# Side-chain swaps in a minibinder against a DUF6794 domain-containing protein

The starting design was a 73-residue helical minibinder that lay with its second helix against the target, a DUF6794 domain-containing protein from Chlorobiaceae.

Target sequence: MPDPSLWPKTIDDAVERVIASMSEKEKSELGNSSEKELINFHFGLGWVIRNEFGLYQGNDALLKACARSRFNTFESLIFMNDPDEASGFIIEEVWKRLKRDAQTMSQRLIS

Starting design: SMTPKEFEISFKANAADLFQQIAIAKAEGKTPEAKLSIRRVKRDIKKLEQALEVNGTFPGADKIIKGLKEAAQ

Helix 2 covered the target's Ile39, His42 and Phe43, reaching its acidic Asp82 and Asp84 at one end and its Lys36, Glu37 and Asn40 at the other. Residues below are the binder's unless assigned to the target. All structures and outcomes were computed, and none was tested experimentally.

## 1. Met2→Gln and Val54→His

Met2, in a loop, touched target Asn40, while Val54 on helix 2 lay against target Lys36, Glu37 and Ile39. Swapping in glutamine and histidine was predicted to destabilize binding severely. No reliable pose emerged, and neither swap could be singled out.

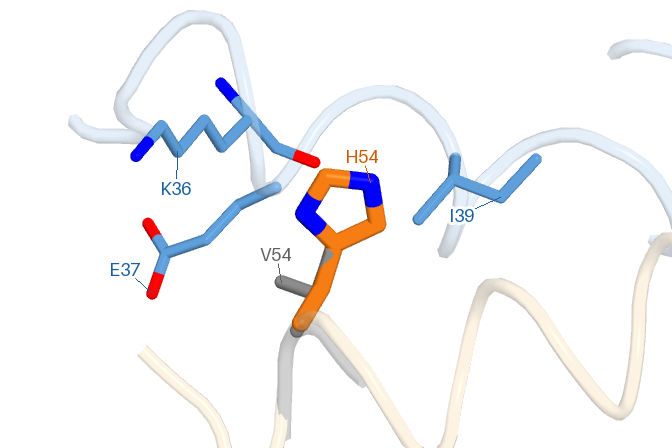
Val54→His overlaid on the earlier pose, with the old side chain gray, the new orange, and target Lys36, Glu37 and Ile39 blue. Dashes in these pictures mark polar contacts in a single prediction; the description keeps to bonds found in a majority of the models.

## 2. Lys47→Arg

Lys47 on helix 2 rested against target Ile39, His42 and Phe43. The arginine candidate fell far below the starting design in predicted binding. Although the charge was conserved, the binder could not be placed reliably.

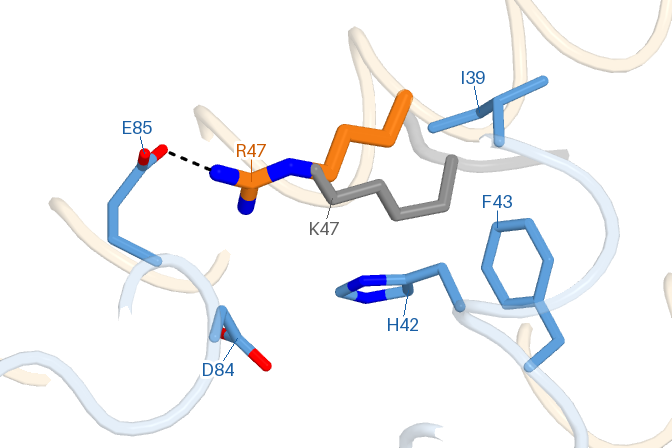
Lys47→Arg with target Ile39, His42, Phe43, Asp84 and Glu85.

## 3. Ala51→Ile and Gly67→Ser

Ala51 on helix 2 only grazed target Ile39 and Asn40, and Gly67 on helix 3 made no lasting contact. With both swaps, the modelled association improved greatly, and this became the working design.

Ile51 packed against target Ile39 and Phe43, Ser67 stayed unengaged, and Met2 and Gln50 lost their contacts. Fuller hydrophobic packing plausibly helped, although the swaps were not tested separately.

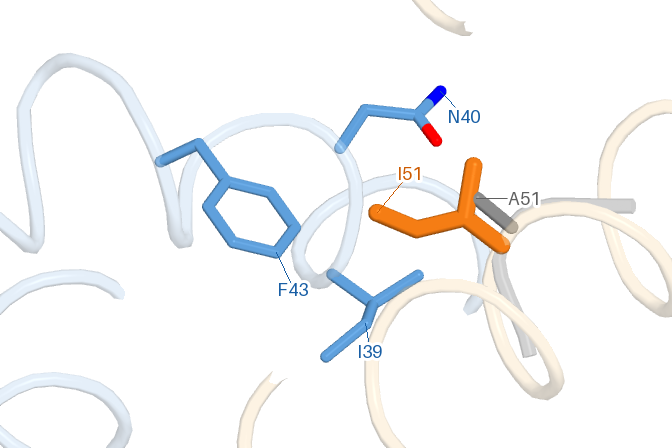
Ala51→Ile with target Ile39, Asn40 and Phe43.

## 4. Lys47→Arg

Lys47 now touched target His42, Phe43 and Asp84. In this background, arginine was predicted to destabilize binding. It added contact with target Ile39 and a salt bridge to target Asp84, so the contacts did not explain the decline.

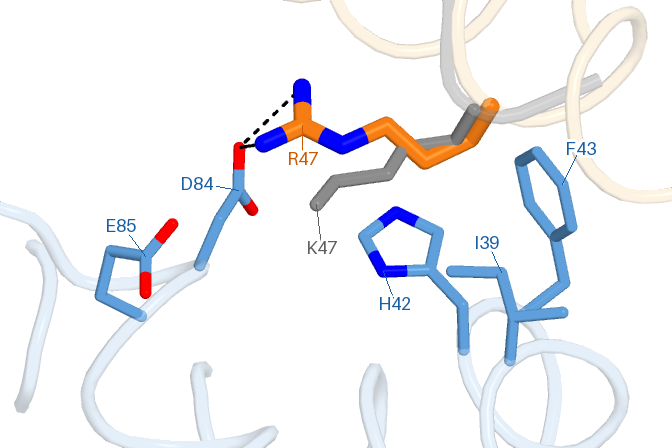
Lys47→Arg beside target Ile39, His42, Phe43, Asp84 and Glu85.

## 5. Arg43→Gly

Arg43 on helix 2 formed salt bridges with target Asp82 and Asp84. The glycine candidate outperformed the working design in predicted binding and replaced it.

Gly43 scarcely reached target Asp84, while Lys47 left target Phe43 and paired with target Glu85. Removing a long side chain may have let its neighbor settle differently on the acidic patch.

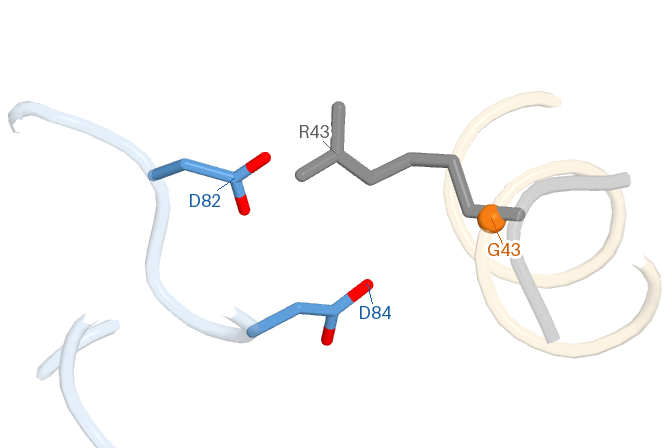
Arg43→Gly with target Asp82 and Asp84.

## 6. Gln21→Arg and Lys47→Arg

Gln21 on helix 1 had no persistent contact; Lys47 touched target Ile39, His42 and Asp84 and paired with target Glu85. With arginine at both positions, the computed association improved, and both swaps were kept.

Arg21 remained unengaged. Arg47 bridged target Asp84 and Glu85 and reached target Phe43, while Arg40 gained target Pro83 and Gln50 regained target Ile39. Losing Arg43 may have made room for Arg47, but Arg21 could also have contributed.

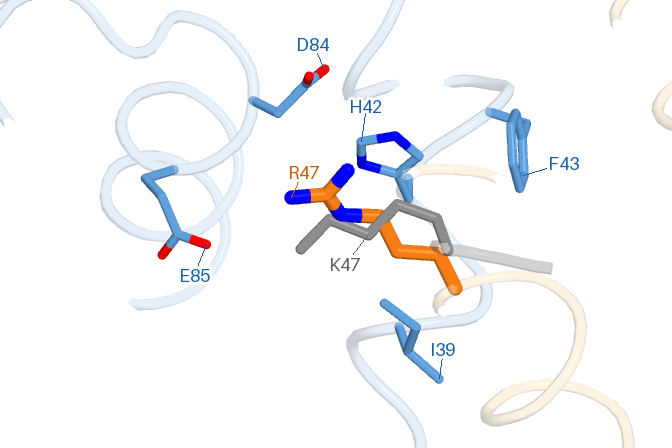
Lys47→Arg near target Ile39, His42, Phe43, Asp84 and Glu85.

## 7. Asn55→Glu

Asn55 on helix 2 hydrogen-bonded to target Asn40. Glutamate was predicted to be strongly destabilizing for binding. The hydrogen bond survived, leaving no obvious cause, although negative charge near target Glu37 may have been unfavorable.

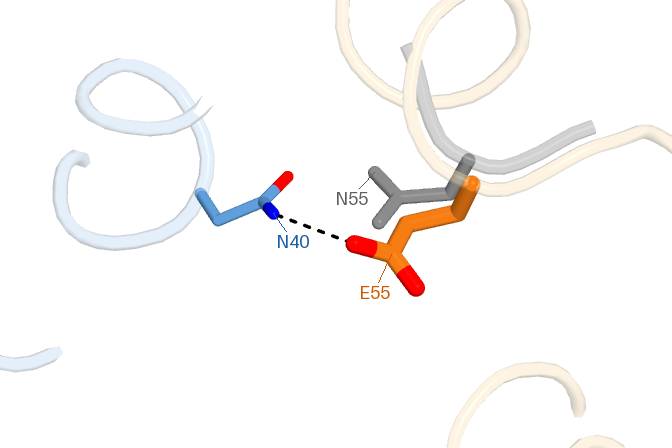
Asn55→Glu with target Asn40.

## 8. Arg47→Gln and Asn55→Gln

Arg47 spanned the target's hydrophobic and acidic patches, and Asn55 bonded to target Asn40. The double glutamine candidate greatly underperformed the working design in predicted binding. It had no dependable pose. Neutral glutamine cannot form arginine's salt bridges, but either swap could have been responsible.

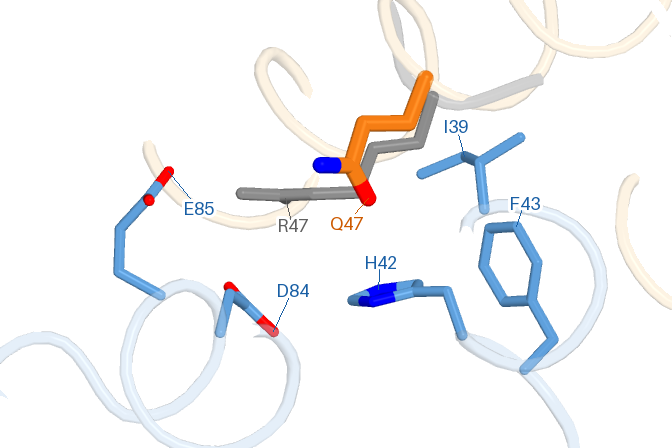
Arg47→Gln overlaid on the earlier pose, with target Ile39, His42, Phe43, Asp84 and Glu85.

## 9. Arg40→Ser

Arg40 on helix 2 leaned on target Tyr56 and Pro83. With serine, the modelled association deteriorated. Ser40 hydrogen-bonded to target Asp84 instead, which apparently did not make up for the longer side chain's packing.

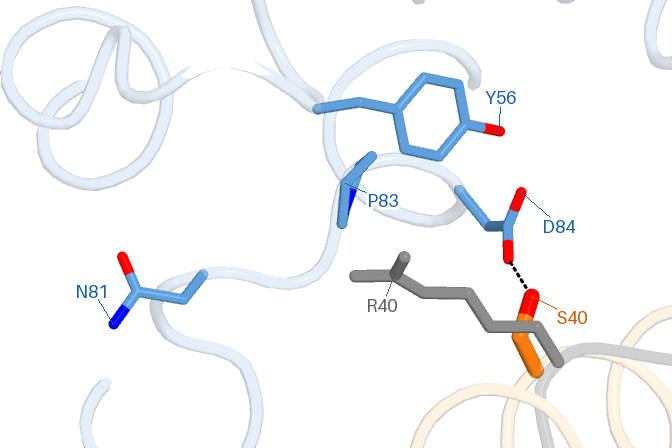
Arg40→Ser with target Tyr56, Asn81, Pro83 and Asp84.

## 10. Asp44→Lys

Asp44 on helix 2 hydrogen-bonded to target His42 and touched target Phe43, but sat near the like-charged target Asp84. Lysine was predicted to destabilize binding severely. No trustworthy pose resulted. A short hydrogen-bond acceptor may have mattered more than relief of the repulsion.

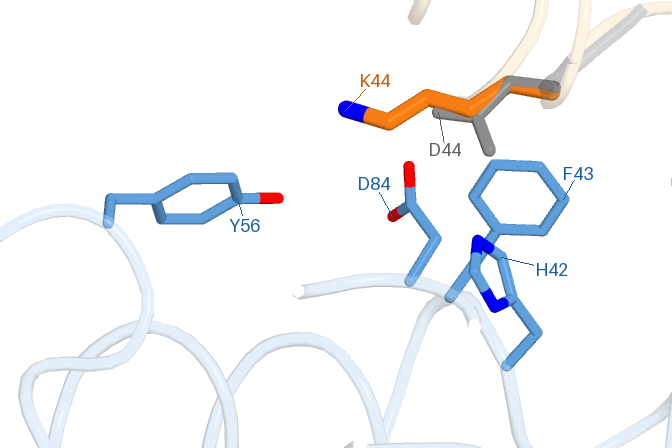
Asp44→Lys overlaid on the earlier pose, with target His42, Phe43, Tyr56 and Asp84.

## 11. Ile51→His

Ile51 nestled against target Ile39 and Phe43. The histidine candidate trailed the working design by a wide margin in predicted binding. Its placement was uncertain; a polar ring probably suited this nonpolar surface poorly.

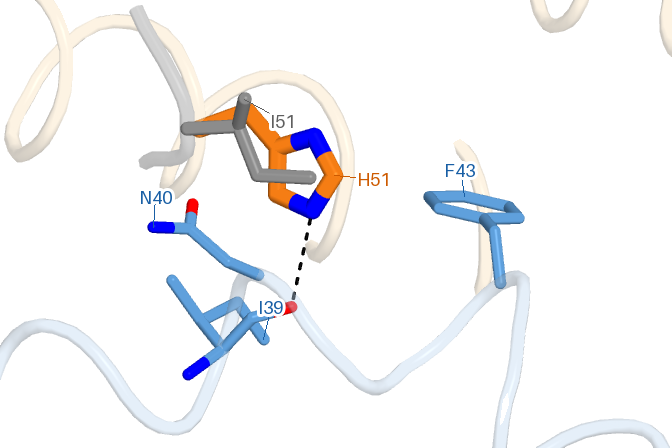
Ile51→His with target Ile39, Asn40 and Phe43.

## 12. Leu48→Asn and Ile51→Tyr

Leu48 on helix 2 shared target Phe43 with Ile51, which also touched target Ile39. With asparagine and tyrosine, the computed association deteriorated sharply.

The binder shifted: Asn48 disengaged, Met2 and Phe7 met target Phe43, and Arg40 lost its packing. Tyr51 hydrogen-bonded to target His42 in place of Asp44. Together, the two aliphatic residues had probably held the helix in register.

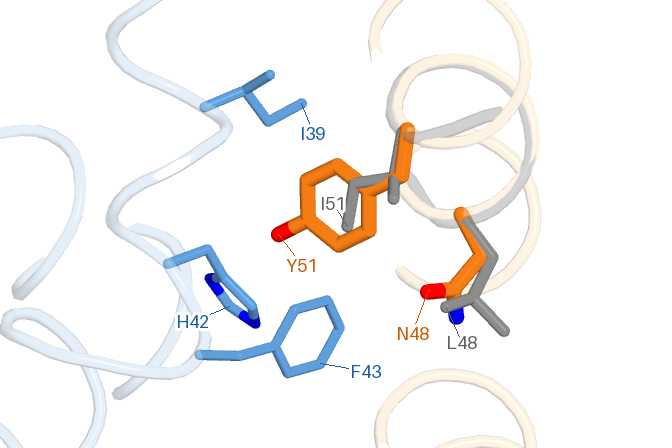
Leu48→Asn and Ile51→Tyr with target Ile39, His42 and Phe43, the old binder overlaid on the new pose.

## 13. Asp44→Asn and Arg47→Lys

Asp44 bonded to target His42, and Arg47 paired with target Asp84 and Glu85. The two conservative swaps were predicted to destabilize binding. Asn44 hydrogen-bonded to target His42 and Asp84, while Lys47 retained a salt bridge only to target Glu85. The lost bridge may have outweighed the new bond, though neither swap was isolated.

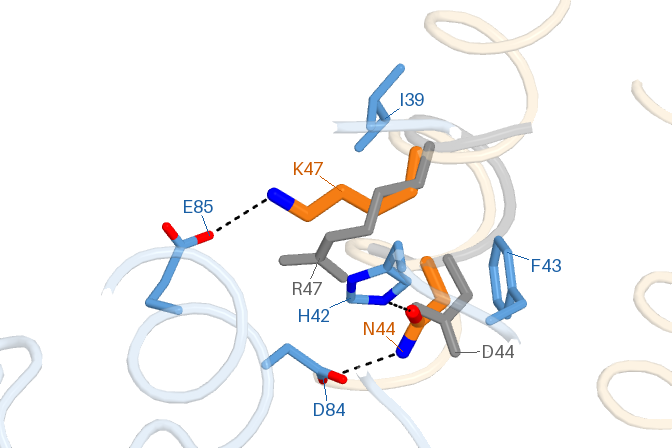
Asp44→Asn and Arg47→Lys with target Ile39, His42, Phe43, Asp84 and Glu85.

## 14. Asn14→His

Asn14 reached from helix 1 to target Phe43. The histidine candidate bound far less well than the working design in the prediction. His14 touched the same residue, so the contacts offered no explanation.

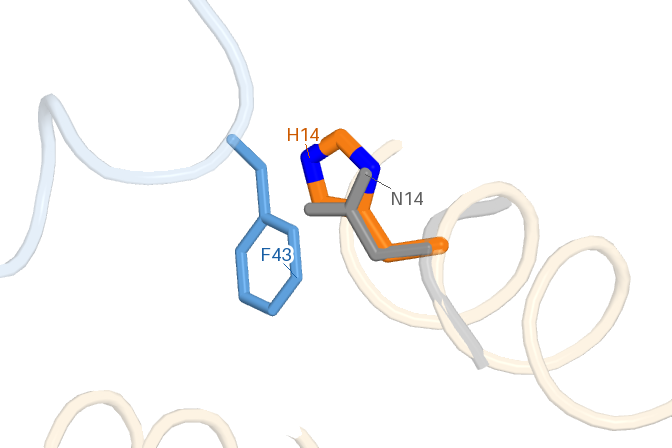
Asn14→His with target Phe43.

## 15. Ile51→Tyr

Ile51, against target Ile39 and Phe43, was swapped with Leu48 left intact. With tyrosine, the modelled association deteriorated greatly. Tyr51 touched target Asn40 and Phe43 but left target Ile39; Asp44 and Arg47 lost target Phe43, and Arg40 lost target Tyr56. The ring was probably too bulky to preserve the surrounding packing.

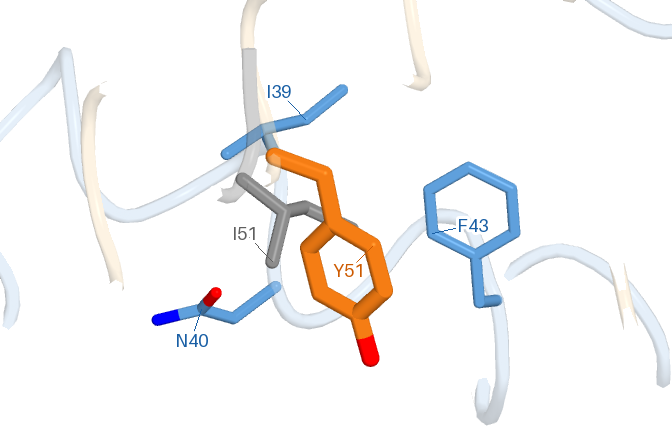
Ile51→Tyr with target Ile39, Asn40 and Phe43.

## 16. Gln50→Arg

Gln50 on helix 2 lay against target Ile39. Arginine was predicted to be about neutral for binding and was not carried forward. Arg50 kept that contact, although Arg47 lost target Phe43. Either long side chain could apparently supply the packing.

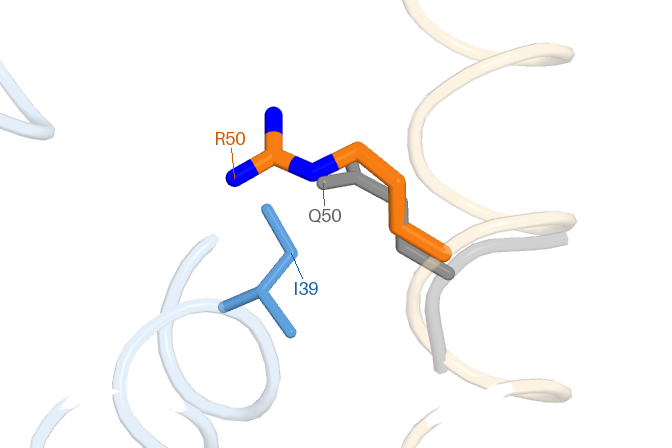
Gln50→Arg with target Ile39.

## 17. Met2→Gln and Arg47→Lys

Met2 no longer had a stable contact, while Arg47 bridged target Asp84 and Glu85. The candidate carrying both swaps fell far short of the working design in predicted binding.

Gln2 stayed unengaged, Lys47 lost target Ile39 and Asp84, and Arg40 lost target Pro83. These losses pointed to position 47 without excluding an effect of Gln2.

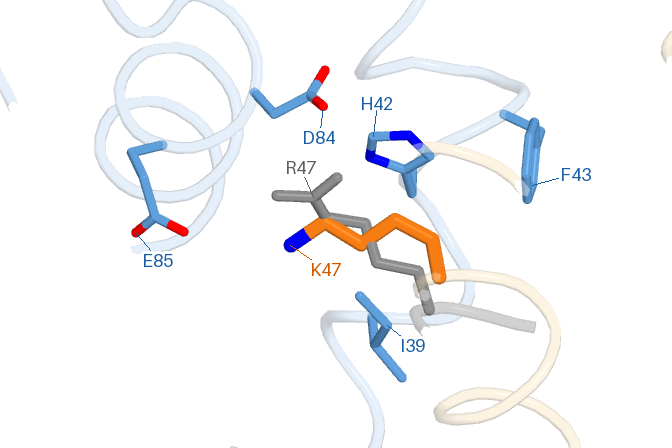
Arg47→Lys with target Ile39, His42, Phe43, Asp84 and Glu85.

## The final design and the target's preferences

The best design was candidate 6, carrying Gln21→Arg, Arg43→Gly, Lys47→Arg, Ala51→Ile and Gly67→Ser. It was predicted to bind far better than the start, with a confidently modelled interface.

Final design: SMTPKEFEISFKANAADLFQRIAIAKAEGKTPEAKLSIRRVKGDIKRLEQILEVNGTFPGADKIIKSLKEAAQ

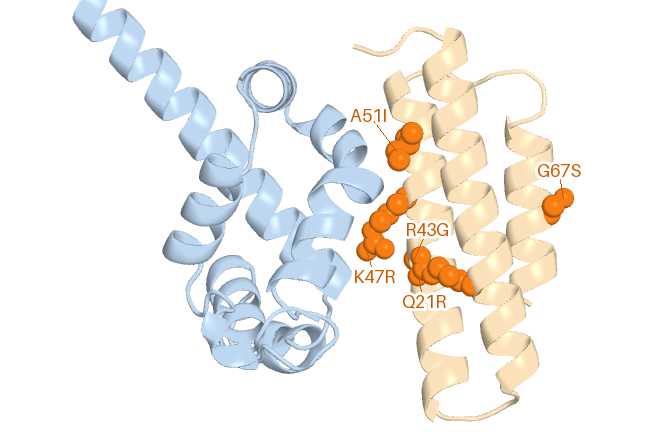
The final complex, with the target pale blue, the binder pale orange and side chains that differ from the start as orange spheres.

The predictions favored aliphatic side chains at the center of helix 2, with Ile51 on target Ile39 and Phe43 and Leu48 alongside. They favored arginine at 47, bridging target Asp84 and Glu85, but only in the company of Gly43 and Arg21. Around this core they preferred a long Arg40 on target Tyr56 and Pro83, a short Asp44 bonded to target His42, and small neutral amides at 14 and 55, meeting target Phe43 and Asn40 respectively. Val54, never swapped alone, covered target Lys36 and Glu37, and position 50 accepted glutamine or arginine.

The predictions disfavored histidine or tyrosine at 51, histidine at 14, serine at 40, lysine at 44 and glutamate at 55. Positive charge near the target's acidic patch was not reliably helpful, since glycine at 43 fared better than an arginine that formed salt bridges there.